Scientist: The residue that stands out on this target, the DUF4783 domain-containing protein from a Bacteroidota bacterium, is a phenylalanine on a strand, followed by a glutamate and two glycines.
Target sequence: MIIFYLAPGDKIKFYMGRVIKYLGVAILLGYGVSIWAEDGLPVLPGEVISAMKSGNASLLARYFNSSIELEIMGKDAIYSKSQAEMIMKDFFSKNSPVNFTVRFEGGPENARYAVGTLATSRGNYRVNILIKDNLIHQLRIDRE
The binder is a helical minibinder of 63 residues.
Starting design: NFVDRAFERLYRRARRARSRRQRRRVLKDLDYFMEYLAALPVPERDRRRYQRQYRRIRRAARR

The predicted pose of the binder on its target:
Amino acid sequence: MIIFYLAPGDKIKFYMGRVIKYLGVAILLGYGVSIWAEDGLPVLPGEVISAMKSGNASLLARYFNSSIELEIMGKDAIYSKSQAEMIMKDFFSKNSPVNFTVRFEGGPENARYAVGTLATSRGNYRVNILIKDNLIHQLRIDRE
Amino acid sequence: NFVDRAFERLYRRARRARSRRQRRRVLKDLDYFMEYLAALPVPERDRRRYQRQYRRIRRAARR
Repeated sequence: MIIFYLAPGDKIKFYMGRVIKYLGVAILLGYGVSIWAEDGLPVLPGEVISAMKSGNASLLARYFNSSIELEIMGKDAIYSKSQAEMIMKDFFSKNSPVNFTVRFEGGPENARYAVGTLATSRGNYRVNILIKDNLIHQLRIDRE
Repeated sequence: NFVDRAFERLYRRARRARSRRQRRRVLKDLDYFMEYLAALPVPERDRRRYQRQYRRIRRAARR
């Protein structure tokens, strides 16, 4: 059972314990090294943007990590690259893209974050993307 | 700084939200971003600053 509340105080409470397990990230040497990438550099490869704009699941999947967390409208699971490709192909068949606009992107080189708007025949979706080493590790799509 | 720009964008969205749906969307994106930040190796000073931004944005969304 997930308890939905925020404790009073200054600390973020990880009330979504499942999320912590799925987002295990190595802490570099335990001394808190800042690894921020320089602002202004593109985060999303151009082919990812093209794939989103054209609904090309096979091109998009070329950038999937072998194990990828995919969430579509609250349904969140970890898939293989090929499973995620099939899910995205189905999504694009039901939601034909018209355009994809990157709203903002950045972050350190080993954990880059991007947010965009996917305009489709069925309305707009907010897309959140986590990129590590030029590969998509998380892709989250929700109604805008 | 990317993080500060991201929080400012979320804050502006929270201020401009007109519907319950728009408010829920902003708060969900805020939670995603906080999850992302929590996985980064950052100093405690930055963690406290991020928590202050989180509270600021949640307050703005309640209006």
How does it meet that phenylalanine?

Colleague: That is target F104, and binder F2, A6 and R9, all on helix 1, pack against it. F2 also reaches target E105, G106, G107 and Y113. Helix 2 covers neighboring strands: binder D29 pairs with target R126, E35 with R140, and K28 with E71 and D142, while F33 and Y36 pack on Y113. Structures and binding effects here are all computed; none has been measured.

Scientist: The first candidate is R to K at position 9, on helix 1. The old side chain packs on target F104. Does the swap matter?

Colleague: The modelled interface stays essentially unchanged, so the starting design remains the running best. K9 still packs on target F104, probably because both side chains are long and positively charged.

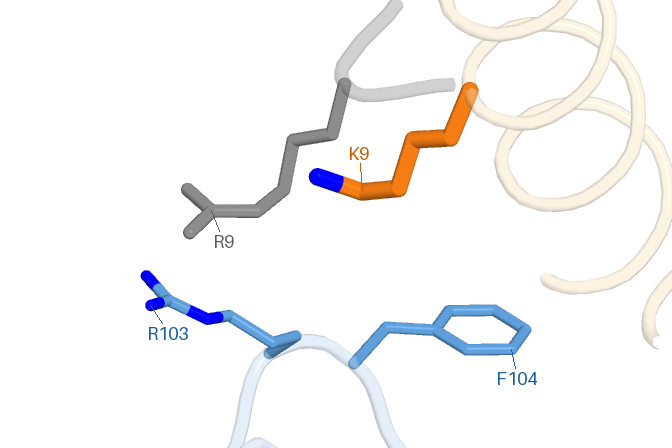
Binder position 9, R to K, with the old side chain in gray, the new one in orange and target residues R103 and F104 in blue. Throughout, dashed lines are the polar contacts of just the one model drawn; the text follows the consensus of the predictions, so the two can differ.

Scientist: Next, a candidate with two mutations: N to S at position 1 and R to M at position 25. N1, in the leading loop, has no steady target contact. R25, on helix 2, packs on target D142 and forms a salt bridge with it. What happens?

Colleague: The pair is predicted to strengthen binding and becomes the running best. M25 now packs on target R126, S1 still touches nothing steadily, and F2 loses its packing on target Y113. The contacts don't explain why giving up a salt bridge pays, and neither mutation can be credited alone.

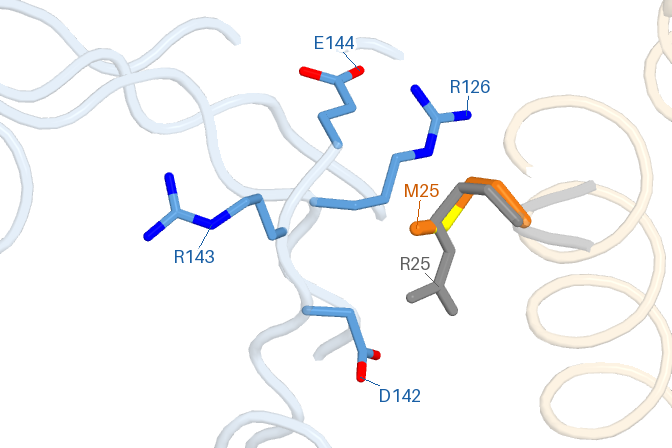
R to M at binder position 25, near target residues R126, D142, R143 and E144.

Scientist: Now F to Y at position 33, on helix 2. F33 packs on target Y113, and the mutation keeps the ring but adds a hydroxyl.

Colleague: This candidate is predicted to bind much more weakly, and the running best stands. The model no longer settles on a reliable placement, so there are no new contacts to read. The likely problem is the added polar group where a purely greasy ring sat.

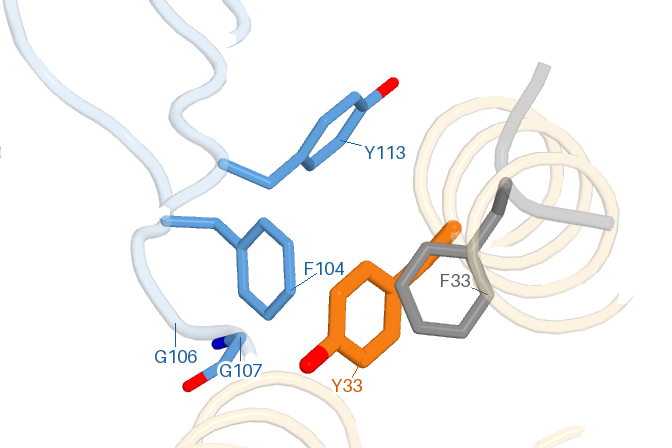
F to Y at binder position 33, near target residues F104, G106, G107 and Y113.

Scientist: V to P at position 3, near the start of helix 1, where V has no steady target contact. Can it matter?

Colleague: It is computed to be favorable, and P3 is carried forward in the new running best. P3 itself touches nothing steadily, but F2 next door packs on target Y113 again. Perhaps the rigid proline steadies this end of the binder, though the contacts alone can't show that.

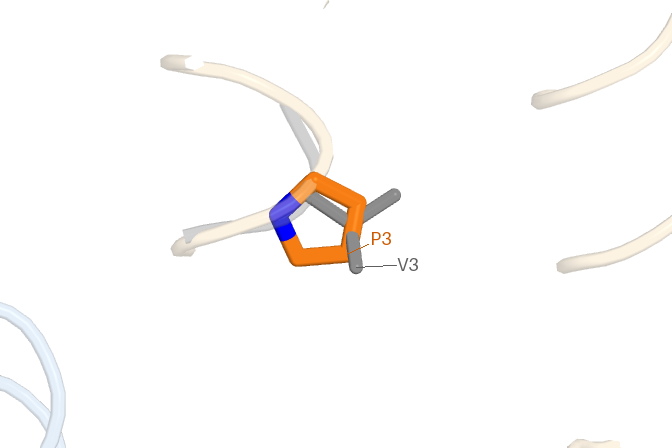
V to P at binder position 3, with no target residue close enough to be drawn.

Scientist: D to Y at position 29, on helix 2. In the running best, D29 forms a salt bridge with target R126, packs on it, and hydrogen-bonds to target N128. Could a large aromatic take over?

Colleague: The modelled interface deteriorates sharply, so D29 stays. No trustworthy pose comes back for Y29. Tyrosine carries no negative charge to answer target R126, which is the likeliest reason.

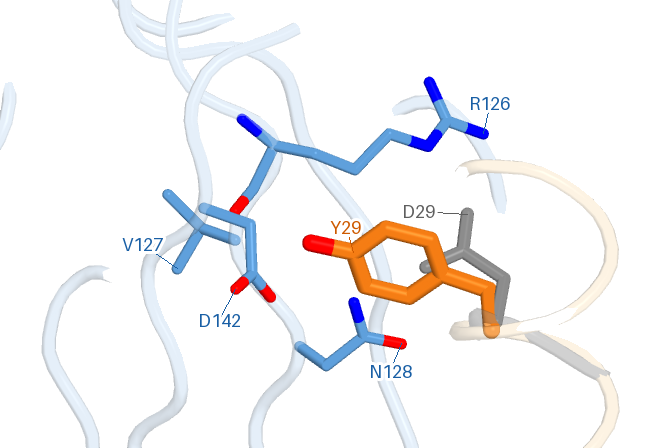
D to Y at binder position 29, the variant laid onto the earlier design's pose, with target residues R126, V127, N128 and D142.

Scientist: Two mutations together: F to M at position 2 and F to L at position 33. F2 packs on target F104, E105, G106, G107 and Y113; F33 packs on Y113. Both replacements are still greasy.

Colleague: The pair is computed to be strongly unfavorable, and the running best is kept. The predicted placement becomes unreliable, so neither new side chain has contacts worth quoting. Both aromatic rings are gone, which may be the cause, but this candidate can't say which loss matters more.

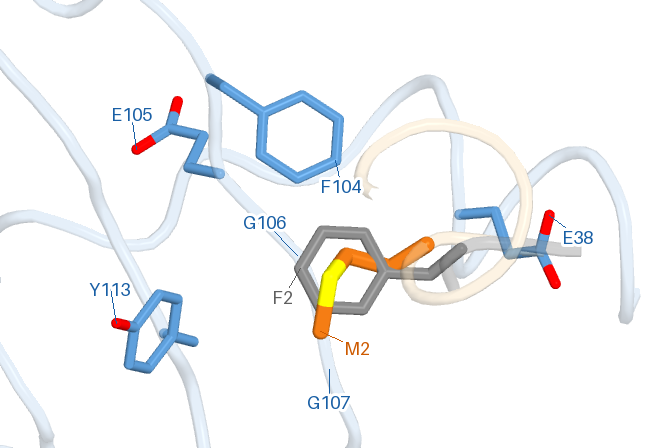
F to M at binder position 2, the variant laid onto the earlier design's pose, with target residues E38, F104, E105, G106, G107 and Y113.

Scientist: Position 33 alone, then: F to A, where F packs on target Y113.

Colleague: It is predicted to weaken binding by a wide margin, and F33 remains. Again the model finds no dependable pose. Alanine is probably too small to fill the space facing target Y113.

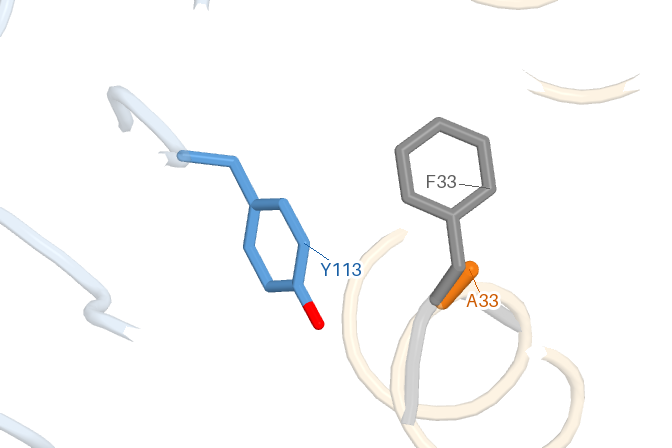
F to A at binder position 33, the variant laid onto the earlier design's pose, with target residue Y113.

Scientist: Another double: R to H at position 13 and D to T at position 29. R13, on helix 1, sits near target R126, positive beside positive. D29 pairs with that same R126 and hydrogen-bonds to target N128.

Colleague: This candidate is predicted to bind far more weakly, so the running best is unchanged. The binder shifts on the target. H13 makes little contact with R126, while T29 packs on target V115 and R126 without a salt bridge. The lost negative charge is a plausible cause, but the two mutations can't be separated.

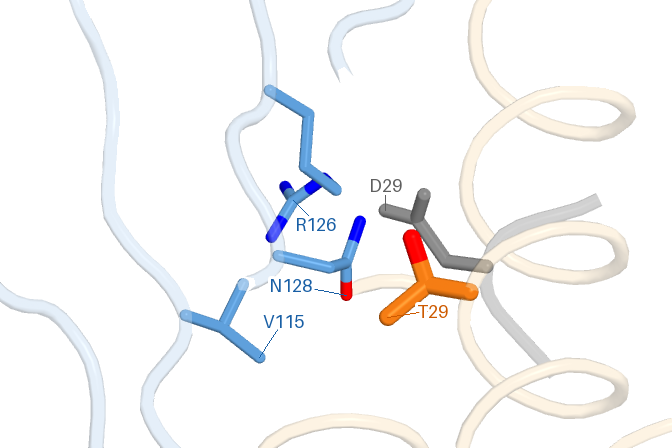
D to T at binder position 29, near target residues V115, R126 and N128.

Scientist: F to Y at position 2, by itself. F2 packs on target F104, E105, G106, G107 and Y113.

Colleague: The modelled interface deteriorates greatly, and F2 stays. Yet Y2 keeps all those contacts, adds packing on target W36, and hydrogen-bonds to the backbone of Y113. Elsewhere, binder D29 loses its hydrogen bond to target N128. The contacts don't account for so large a drop.

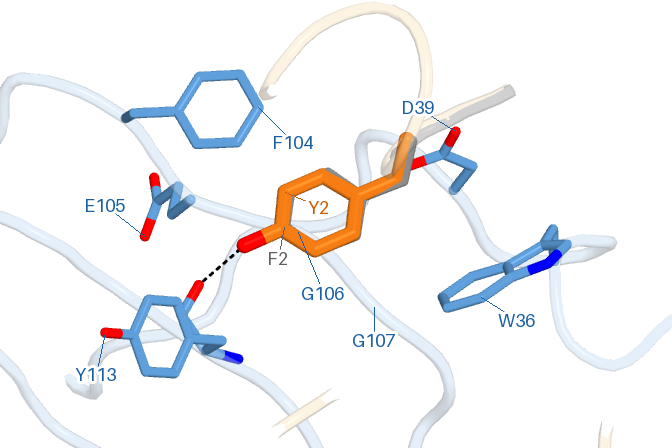
F to Y at binder position 2, the old binder laid onto the new pose, with target residues W36, D39, F104, E105, G106, G107 and Y113.

Scientist: D to H at position 29. The old residue has the salt bridge with target R126 and the hydrogen bond to N128.

Colleague: It is computed to be strongly unfavorable; the running best holds. H29 still packs on R126 and hydrogen-bonds to N128, but the salt bridge is gone. That points to the negative charge as the part that counts.

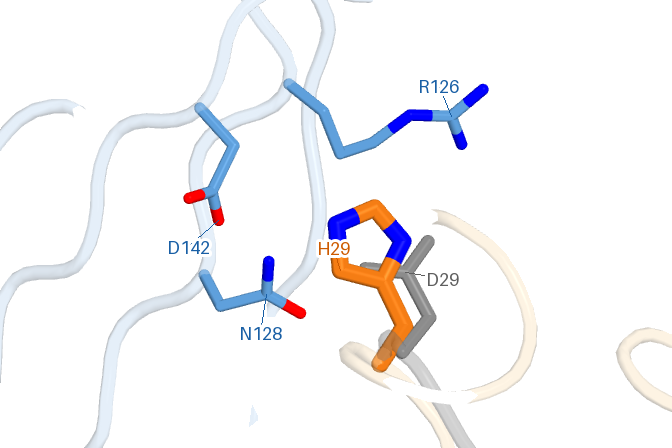
D to H at binder position 29, near target residues R126, N128 and D142.

Scientist: R to F at position 5, on helix 1. R5 forms a salt bridge with target D39 and packs on F104. Would more grease suit this patch?

Colleague: The candidate is predicted to bind much more weakly, so R5 is retained. F5 has only a marginal contact with target D39 and no longer packs on F104. An uncharged ring can't pair with an aspartate, which probably explains the loss.

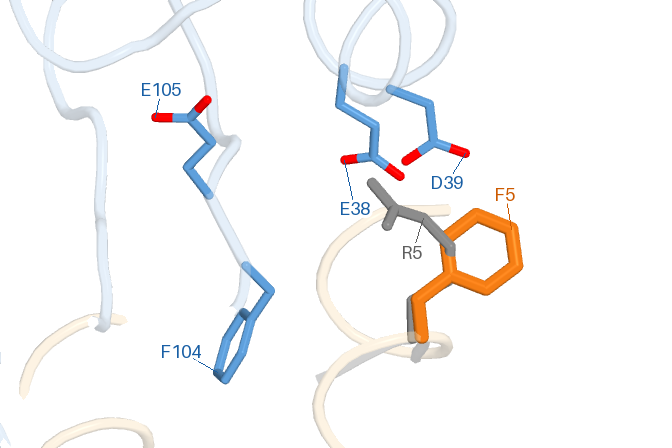
R to F at binder position 5, near target residues E38, D39, F104 and E105.

Scientist: Y to E at position 32, on helix 2. Y32 hydrogen-bonds to target E71 and D142 and packs on N128 and R140.

Colleague: Binding is predicted to weaken severely, and the running best stays put. E32 gains a hydrogen bond to target N128 but sits close to E71 and D142, both negative like itself. Repulsion is the likely reason.

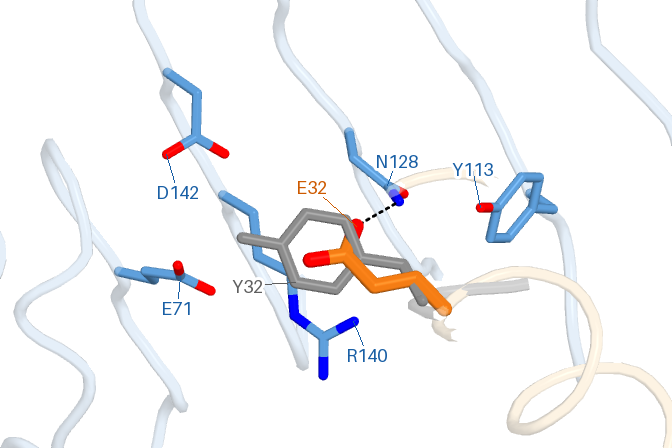
Y to E at binder position 32, near target residues E71, Y113, N128, R140 and D142.

Scientist: F to N at position 2, trading the ring that covers target F104 through G107 and Y113 for a small polar side chain.

Colleague: The modelled interface deteriorates heavily, leaving F2 in place. The prediction gives no placement firm enough to read contacts from. Asparagine has too little greasy surface to replace the ring, which is the probable cause.

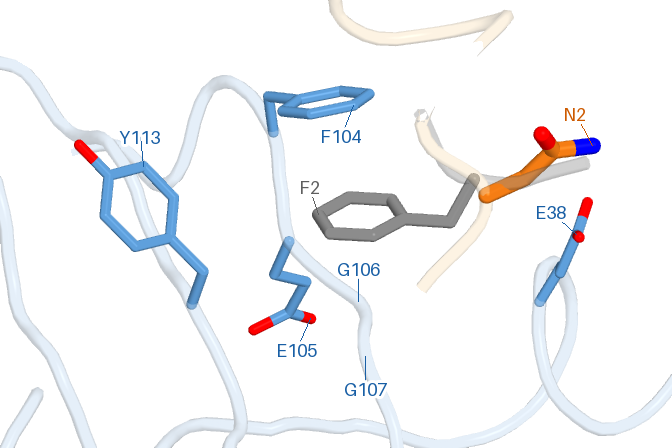
F to N at binder position 2, the variant laid onto the earlier design's pose, with target residues E38, F104, E105, G106, G107 and Y113.

Scientist: A double on helix 2: M to Q at position 25 and D to Q at position 29. M25 packs on target R126 and D142; D29 has its salt bridge with R126 and hydrogen bond to N128.

Colleague: Together they are computed to be highly unfavorable, so neither is adopted. The pose is too uncertain to assign contacts to either glutamine. Losing the charge at position 29 fits the result, but the share due to position 25 is unknown.

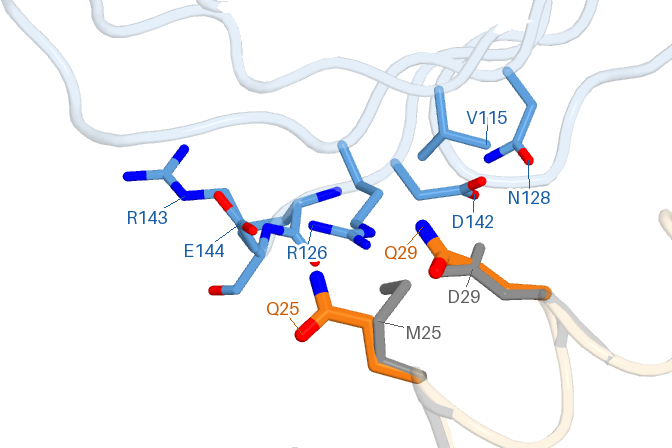
M to Q at position 25 and D to Q at position 29 of the binder, the variant laid onto the earlier design's pose, with target residues V115, R126, N128, D142, R143 and E144.

Scientist: R to K at position 5 with Y to W at position 36. R5 pairs with target D39 and packs on F104. Y36, on helix 2, packs on target A111, Y113 and L130 and hydrogen-bonds to the backbone of A111.

Colleague: The pair is predicted to bind far more weakly, and the running best is untouched. K5 keeps the salt bridge but not the packing on F104. The binder's new W36 packs on the target's own W36, G107, P108, Y113 and L130, yet loses A111 altogether. That lost hydrogen bond may contribute, though the mutations came together.

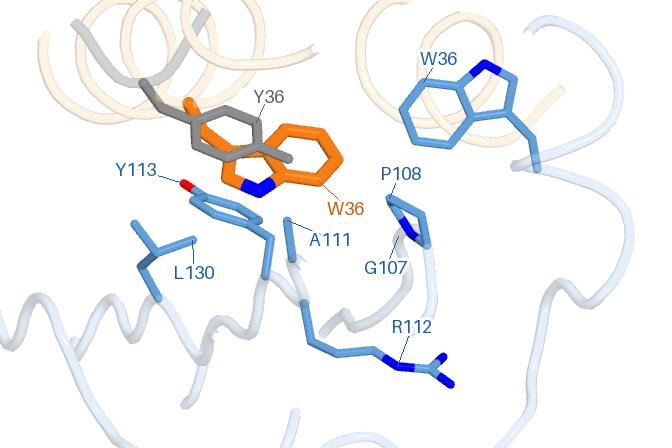
Y to W at binder position 36, near target residues W36, G107, P108, A111, R112, Y113 and L130.

Scientist: Y to R at position 32 and E to R at position 35. Y32 hydrogen-bonds to target E71 and D142; E35 forms a salt bridge with target R140 but sits near E69, another negative charge.

Colleague: This one is predicted to weaken binding, a plain loss rather than a drastic one, and the running best remains. R32 forms salt bridges with E71 and D142 but crowds R140, while R35 has no steady contact. The swap probably leaves too much positive charge around target R140, though the two effects can't be split.

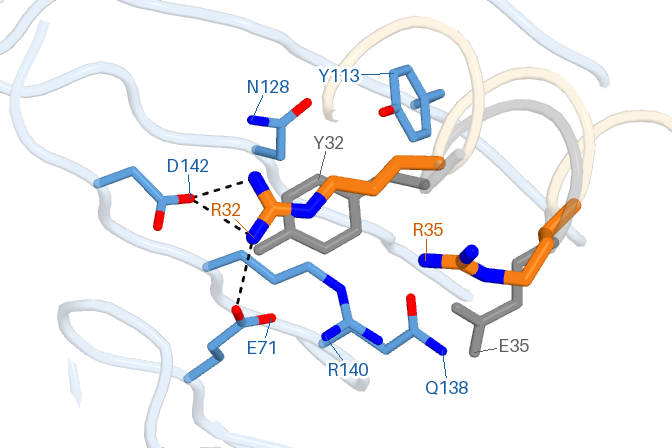
Y to R at position 32 and E to R at position 35 of the binder, near target residues E71, Y113, N128, Q138, R140 and D142.

Scientist: Y to L at position 36, alone. The old side chain packs on target A111, Y113 and L130 and bonds to A111's backbone.

Colleague: The modelled interface deteriorates markedly, so Y36 is kept. No well-defined pose survives. Leucine is greasy but has neither the ring nor the hydroxyl, and that is the likely shortfall.

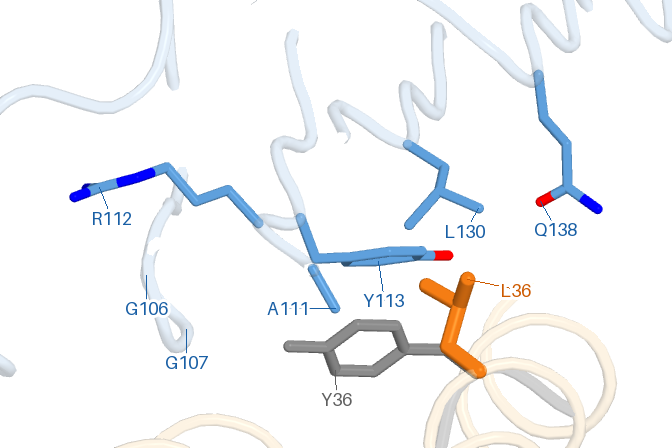
Y to L at binder position 36, the variant laid onto the earlier design's pose, with target residues G106, G107, A111, R112, Y113, L130 and Q138.

Scientist: R to Y at position 13, on helix 1, where R sits close to the like-charged target R126.

Colleague: The candidate is predicted to bind more tightly and becomes the running best. Y13 packs on target R103 and hydrogen-bonds to it, and binder L10 now packs on F104. Replacing a repelled positive charge with a neutral aromatic is the probable gain.

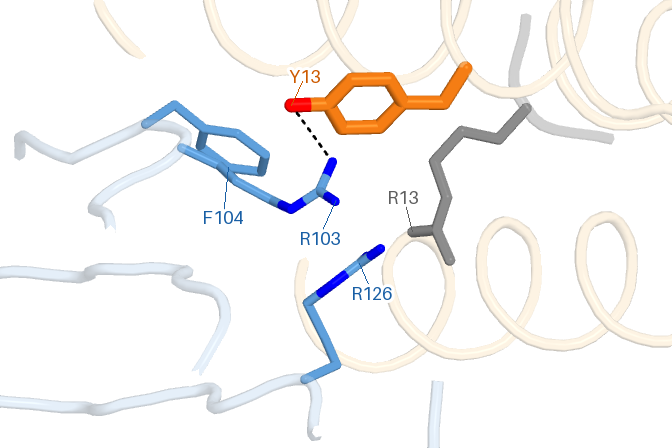
R to Y at binder position 13, near target residues R103, F104 and R126.

Scientist: Are there more candidates, and which design comes out on top?

Colleague: That was the last one, and its design is the overall best, predicted to bind far more tightly than the start. It carries S1, P3, Y13 and M25.
Final design: SFPDRAFERLYRYARRARSRRQRRMVLKDLDYFMEYLAALPVPERDRRRYQRQYRRIRRAARR

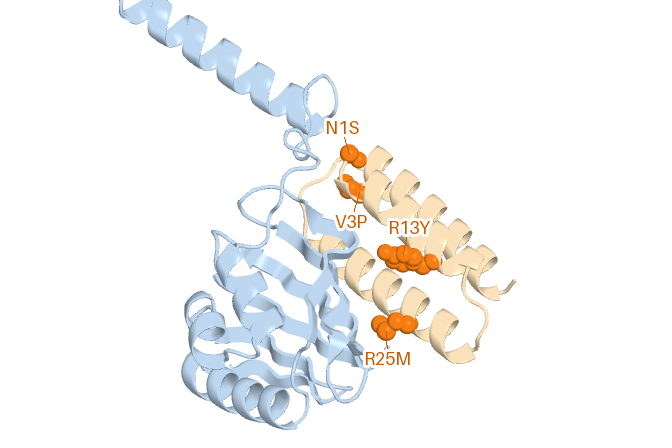
The whole final complex, target in pale blue and binder in pale orange, with the side chains that differ from the start shown as orange spheres.

Scientist: So what does this target want from a binder?

Colleague: The predictions favor an aromatic core. Keep F at position 2 over target F104 through G107 and Y113, and F at position 33 against Y113; even an added hydroxyl is computed to be costly at either place. Position 36 favors Y, which combines packing with a hydrogen bond to the backbone of A111. L fails there alone, while W was tried only alongside another mutation.

Scientist: And the charges?

Colleague: Match them to the target. Position 29 favors D opposite R126: Y and H both fail alone, and T and Q fail in pairs. Position 5 favors a positive side chain facing D39; F fails, while K in place of R remains unresolved. Position 32 favors neutral Y between the acidic E71 and D142 and the basic R140. E is unfavorable there, and R is too when paired with a change at position 35, where E answers R140.

Scientist: Where is there room to change?

Colleague: Position 9 accepts R or K beside F104. Position 13 favors neutral, aromatic Y near R103 and R126 over R. P at position 3 is favored without a clear contact reason, and M at position 25 only as part of a pair with S1. Above all, avoid shrinking the aromatic core, dropping the negative charge that faces R126, or placing like charges together.